How can a small helical protein grip a surface that combines charged side chains, exposed loop backbone and an aromatic ring? Polar groups that give up water need new partners, while nonpolar groups need a close fit. The target is a dinitrogenase iron-molybdenum cofactor biosynthesis domain-containing protein from Methanobacteriales, and the binder has 70 residues.

Target sequence: MFGRYRFGSIEYGNKEYNHDIIVHIDGSVSKREKSLSREKYGTSHILSDREIEKLVNENPDVLVVGCGEVGALKVSDEAKNLVKENGIKLVSLPTPEAIKKFNKLKKEGKKVNALIHVTC

Starting binder: GFFFFDFFDDFDEEEADLIDNLFDAIKLIIYLLKRIKKNGKNSEEDKEKLREIMERAKKYLDELLKRRSR

Predicted structure:
Amino acid sequence: MFGRYRFGSIEYGNKEYNHDIIVHIDGSVSKREKSLSREKYGTSHILSDREIEKLVNENPDVLVVGCGEVGALKVSDEAKNLVKENGIKLVSLPTPEAIKKFNKLKKEGKKVNALIHVTC
Amino acid sequence: GFFFFDFFDDFDEEEADLIDNLFDAIKLIIYLLKRIKKNGKNSEEDKEKLREIMERAKKYLDELLKRRSR
């Protein structure tokens, strides 16, 4: 379950992370690999299909993207198409709202994973 | 500039992430300052958020400087 969010900081489980994270279906946490989008688009603020490929391959019911405090992270068309082509529902919201949605879906028994941008 | 691009060639992924975070903080600081000035009757929520983001920006800067220092 996601806990406290503040600009630049997110809690998942009993741990605090001071960077963007990926939460896998099994509950494990990885650091977001911003270089994959930086290499493709010249910015980490456009989320590439390359970054979410592993998340899509986990076959969740829902992929939740936390787009930052004011929603500055954009999900690329390539990433949207990859999610849709695999029958996965994409939820993309500002991070304060995204983590609440994730927790709700998890409590409802859905298979969910997430990529969370913790800054703007 | 040209020197600016050469300078970034020396940064690893962790440093690039810190730089991203620092610029994100600066953008939001500027946004909040404009909003506080525009509203006149200042929102205490915006001022508190500004304080939080300034503290986080300082942490990003301090960490970046530590990594470049030996």

Every structure and every effect on binding described here comes from calculation, not experiment. Each design changes the incumbent, the best binder so far, and is compared with it. Residues belong to the binder unless assigned to the target.

What happens when A becomes V at position 25, in helix 2? Predicted binding is weaker. Both side chains rest on target F7, but N21 loses its contacts with target K34 and T119, despite gains elsewhere. Branched valine may need more room than this spot offers.

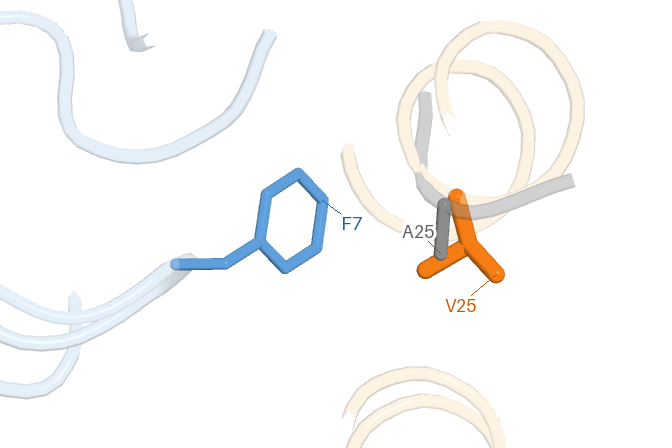
A to V at position 25 beside target F7, with the old side chain gray, the new one orange and target residues blue. Here and below, any dashes link polar atoms that lie close in one sampled model; the description keeps to bonds found in a majority of the models.

How does the binder fare with E to D at position 14, N to V at 21 and E to K at 52? The modelled interface deteriorates sharply, leaving no reliable binding arrangement. E14 forms a salt bridge with target K31 that shorter aspartate might miss, and valine cannot reproduce N21's hydrogen bond to target K34. No single change can be blamed.

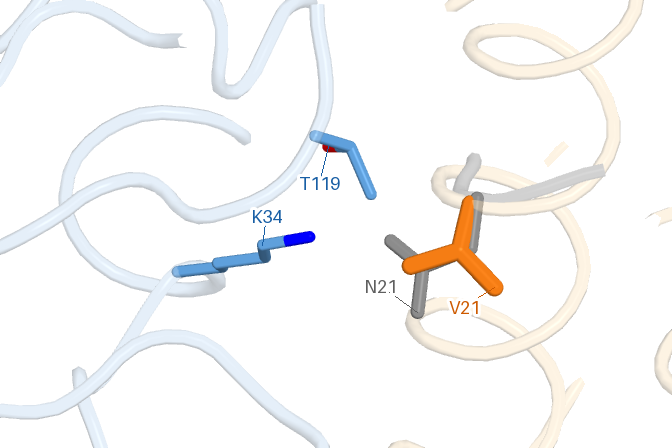
N to V at position 21, with target K34 and T119.

What about N to T at position 21, R to W at 56 and Y to M at 60? Predicted binding is far weaker, and the binder's placement becomes uncertain. From helix 3, R56 hydrogen-bonds to target N18 and the backbone of target F7, whereas Y60 only grazes that loop. Rigid tryptophan may fit poorly, though either accompanying change could contribute.

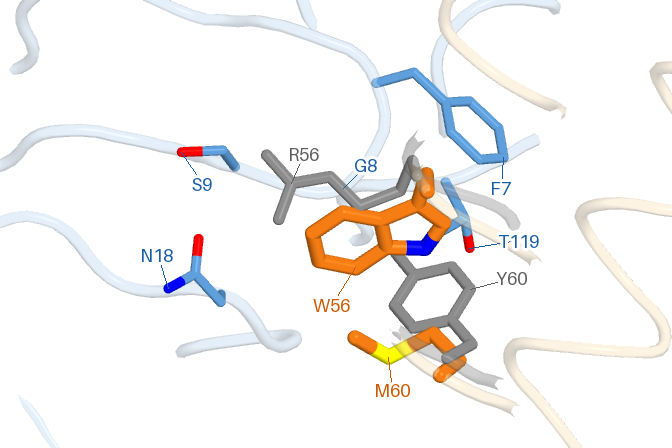
R to W at position 56 and Y to M at 60, with target F7, G8, S9, N18 and T119.

What does R to K at position 56 do alone? Predicted binding is essentially unchanged. Lysine keeps the packing and backbone hydrogen bond at target F7 but lets go of target G8 and N18. A long, positive side chain apparently suffices.

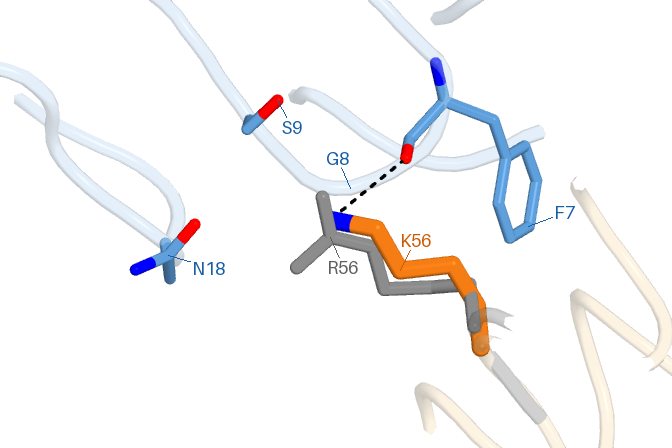
R to K at position 56, with target F7, G8, S9 and N18.

And if K to Y at position 49 accompanies R to K at 56? The modelled interaction stays about as strong. Tyrosine, in helix 3, trades a salt bridge with target E69 for hydrogen bonds to that residue and the target F7 backbone, and lies against target R6, F7 and E69. Losses at positions 21 and 56 may offset this.

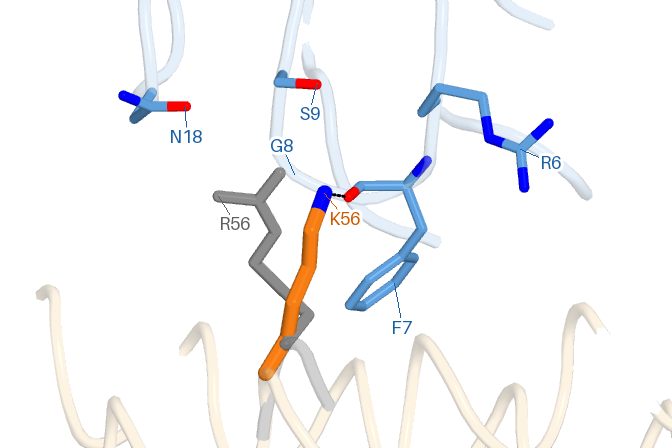
R to K at position 56, with target R6, F7, G8, S9 and N18.

What follows from E to N at position 13, K to R at 34 and I to V at 53? Expected affinity holds level. Asparagine gives up E13's hydrogen bond to target S35, binder position 34 makes no lasting contact either way, and valine still meets target F7. That hydrogen bond looks dispensable.

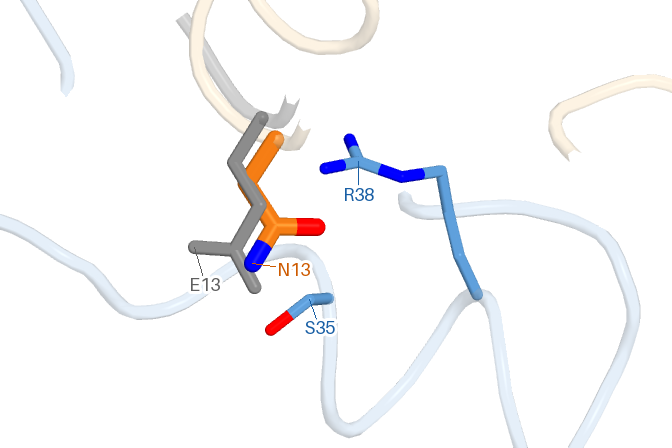
E to N at position 13, with target S35 and R38.

How do E to A at position 13, D to V at 20 and A to L at 25 compare? They are predicted to impair binding severely, with no dependable model of the complex. Valine cannot replace D20's salt bridge to target R38 or hydrogen bond to target S44, and leucine may crowd target F7. The effects cannot be separated.

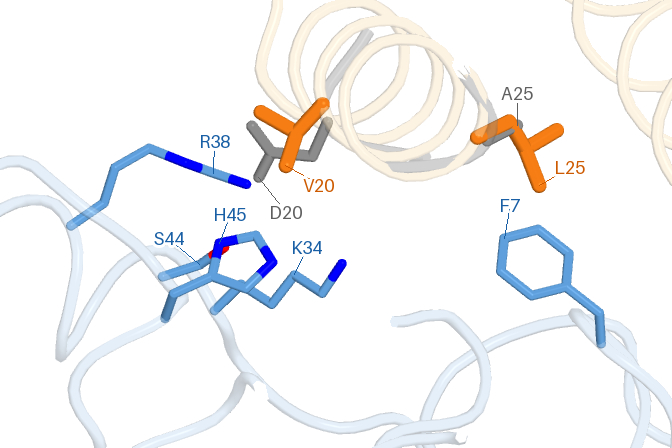
D to V at position 20 and A to L at 25, overlaid on the earlier design's pose, with target F7, K34, R38, S44 and H45.

What is the effect of Y to W at position 60? The modelled interface is about as good as before. The larger ring settles against target F7, G8 and T119, which tyrosine only brushes, while N21 loses its contacts. Added packing need not bring a net gain.

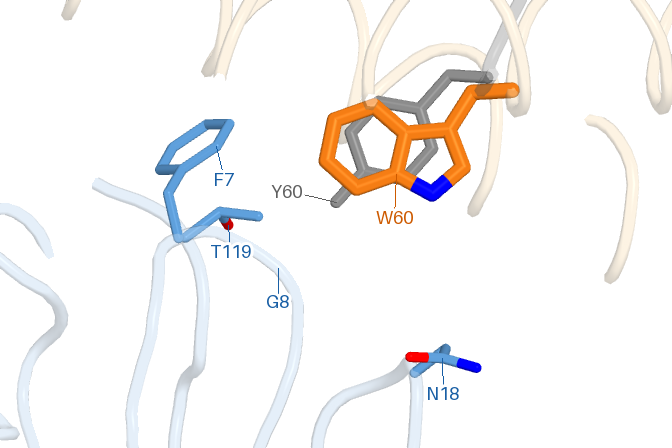
Y to W at position 60, with target F7, G8, N18 and T119.

What about N to E at position 21 with R to K at 56? Predicted binding is similar. Glutamate stays against target T119 without hydrogen-bonding to target K34. This time lysine reaches target N18 and drops the bond to the target F7 backbone, so neither lost bond seems essential.

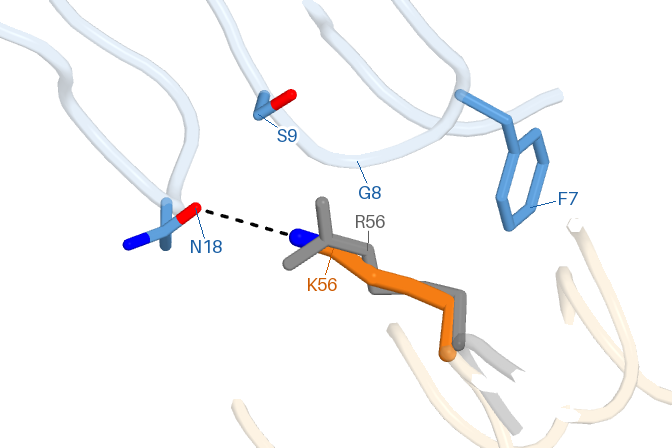
R to K at position 56, with target F7, G8, S9 and N18.

Where do A to L at position 25 and E to D at 52 lead? The modelled interaction gets much weaker, and no trustworthy pose emerges. Since E52 scarcely reaches target R6, crowding by leucine at target F7 is the likelier cause, consistent with valine's effect there.

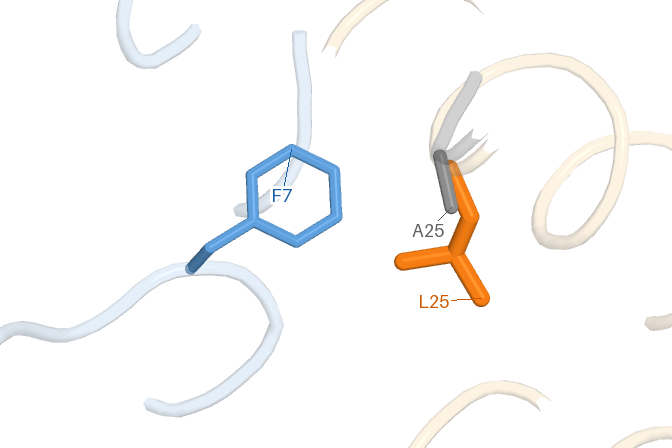
A to L at position 25, with target F7.

What comes of A to L at position 16, D to S at 17 and A to S at 25? Expected affinity is about the same. Leucine leans on target R38. S17 exchanges salt bridges with target K31 and R38 for a hydrogen bond to target K34, while E13 pairs with target R38, perhaps compensating. Small S25 still fits against target F7.

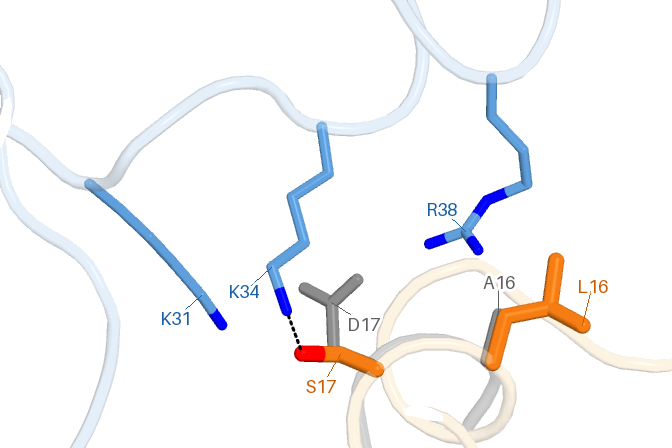
D to S at position 17 and A to L at 16, with target K31, K34 and R38.

How do I to F at position 53 and R to E at 56 perform? The pair is expected to reduce affinity. Phenylalanine adds contact with target E69, but glutamate loses arginine's hydrogen bonds to the target F7 backbone and target N18. A carboxylate cannot donate such bonds, a plausible cause, although the larger ring may also matter. The starting binder remains the incumbent.

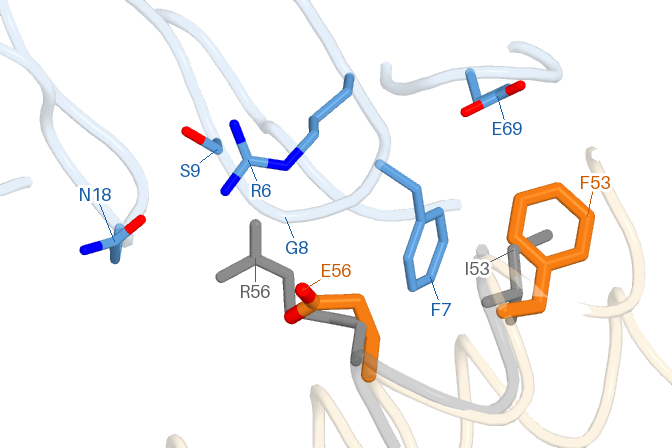
R to E at position 56 and I to F at 53, with target R6, F7, G8, S9, N18 and E69.

What results from L to F at position 28 with K to Y at 49? The modelled interface improves, and this design becomes the incumbent. From helix 2, phenylalanine extends leucine's contact with target F7 to target E69 and V70. Tyrosine repeats its earlier packing and hydrogen bonds, and E52 gains a salt bridge with target R6. Because Y49 gave no gain alongside K56, the benefit may come from F28 or from the rings together.

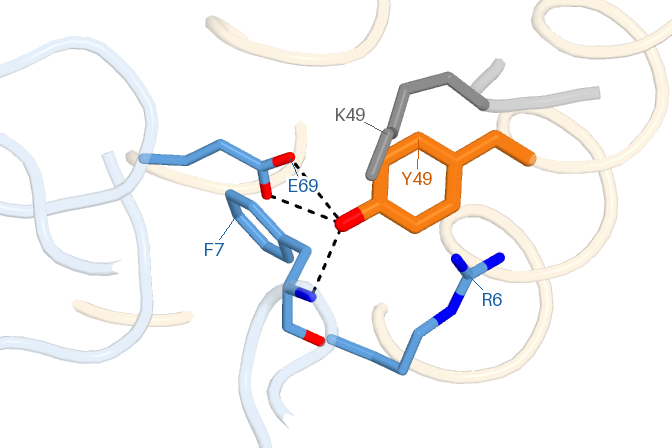
K to Y at position 49, with target R6, F7 and E69.

What about A to V at position 16, D to L at 24 and E to R at 52? Predicted binding is far weaker, and the pose is no longer credible. Leucine cannot make D24's hydrogen bonds to target H45 and T119, and arginine would face like-charged target R6. Either could be costly, as could valine beside target R38.

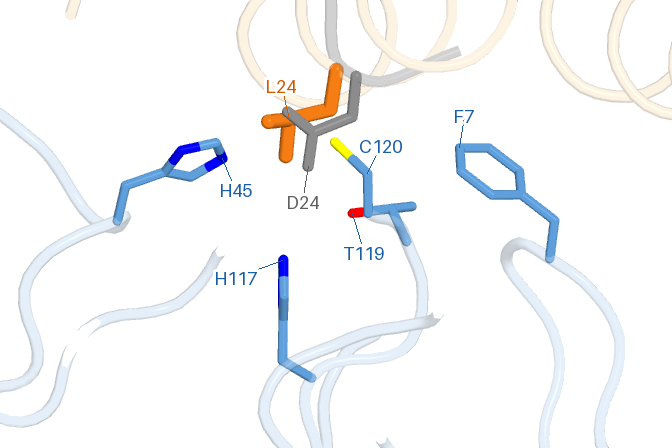
D to L at position 24, with target F7, H45, H117, T119 and C120.

How does A to R at position 25 turn out? It is expected to reduce affinity greatly. Arginine still touches target F7, but R56 no longer packs against target F7 and G8, and A16 loses a backbone hydrogen bond to target R38. Bulk here again seems to disturb the surrounding fit.

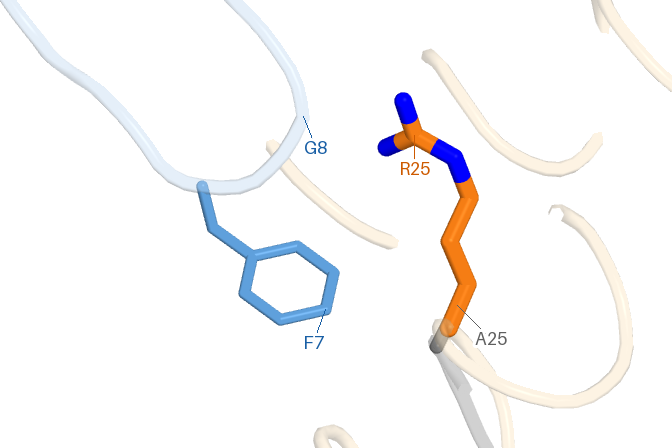
A to R at position 25, with target F7 and G8.

What does A to K at position 57, in helix 3, do? It is predicted to improve binding and is carried forward. Neither residue makes lasting contact with the target, so the contacts offer no explanation.

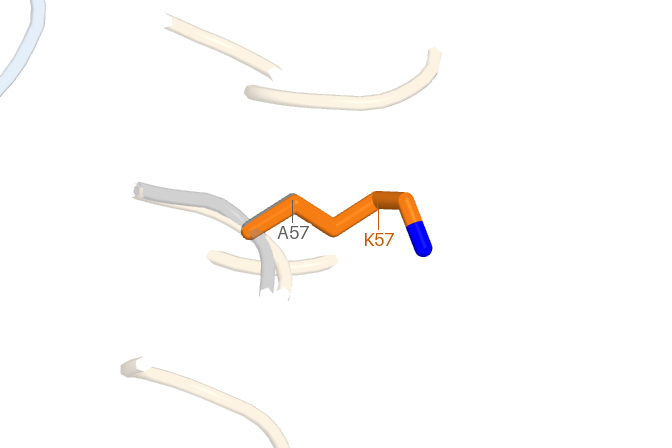
A to K at position 57, with no target residue near enough to draw.

What follows from A to K at position 16, I to V at 53 and R to K at 56? The modelled interaction gets stronger, and all three are kept. K16 lies along target R38 with a backbone hydrogen bond to it, and E13 gains a salt bridge there. V53 still touches target F7, while K56 retains only its bond to that residue's backbone. The latter changes appeared in neutral designs, hinting at K16 without isolating it.

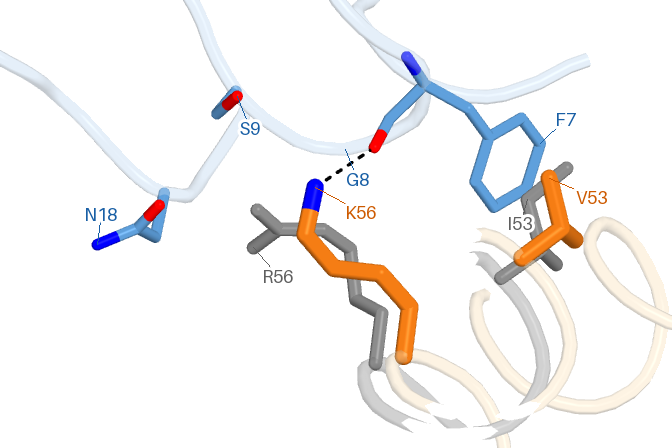
R to K at position 56 and I to V at 53, with target F7, G8, S9 and N18.

This last incumbent is the best overall, with a confidently modelled interface and far stronger predicted binding than the starting binder. It carries K16, F28, Y49, V53, K56 and K57.

Final binder: GFFFFDFFDDFDEEEKDLIDNLFDAIKFIIYLLKRIKKNGKNSEEDKEYLREVMEKKKKYLDELLKRRSR

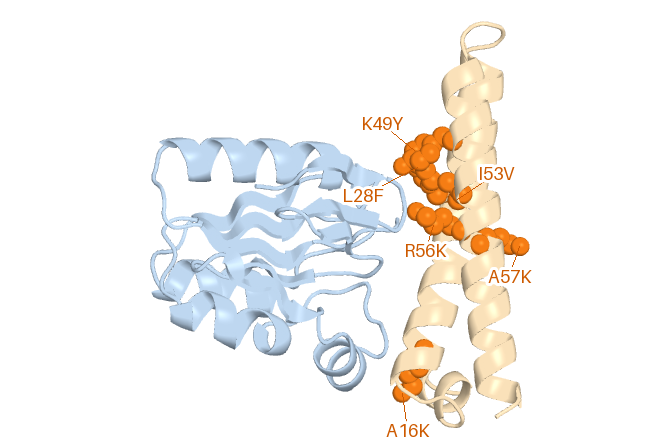
The final complex, with the target pale blue, the binder pale orange and side chains that differ from the start as orange spheres.

The predictions favor a close fit around target F7: a small residue at 25, aromatic rings at 28 and 49 that also reach target E69, a modest aliphatic side chain at 53, and lysine or arginine at 56 to bond with the loop. Lysine is favored at 57, for unclear reasons, and suits 16 in combination.

They also favor acidic partners for the target's basic and polar groups: E13, D17 and D20 around target K31, K34 and R38, D24 at target H45, H117 and T119, and E52 at target R6. Positions 13 and 17 tolerate some variation. The clearest thing to avoid is bulk at 25. Nonpolar residues at 20 or 24, branched ones at 21, tryptophan or glutamate at 56, and replacing E52 also look risky, though each appears only alongside other changes.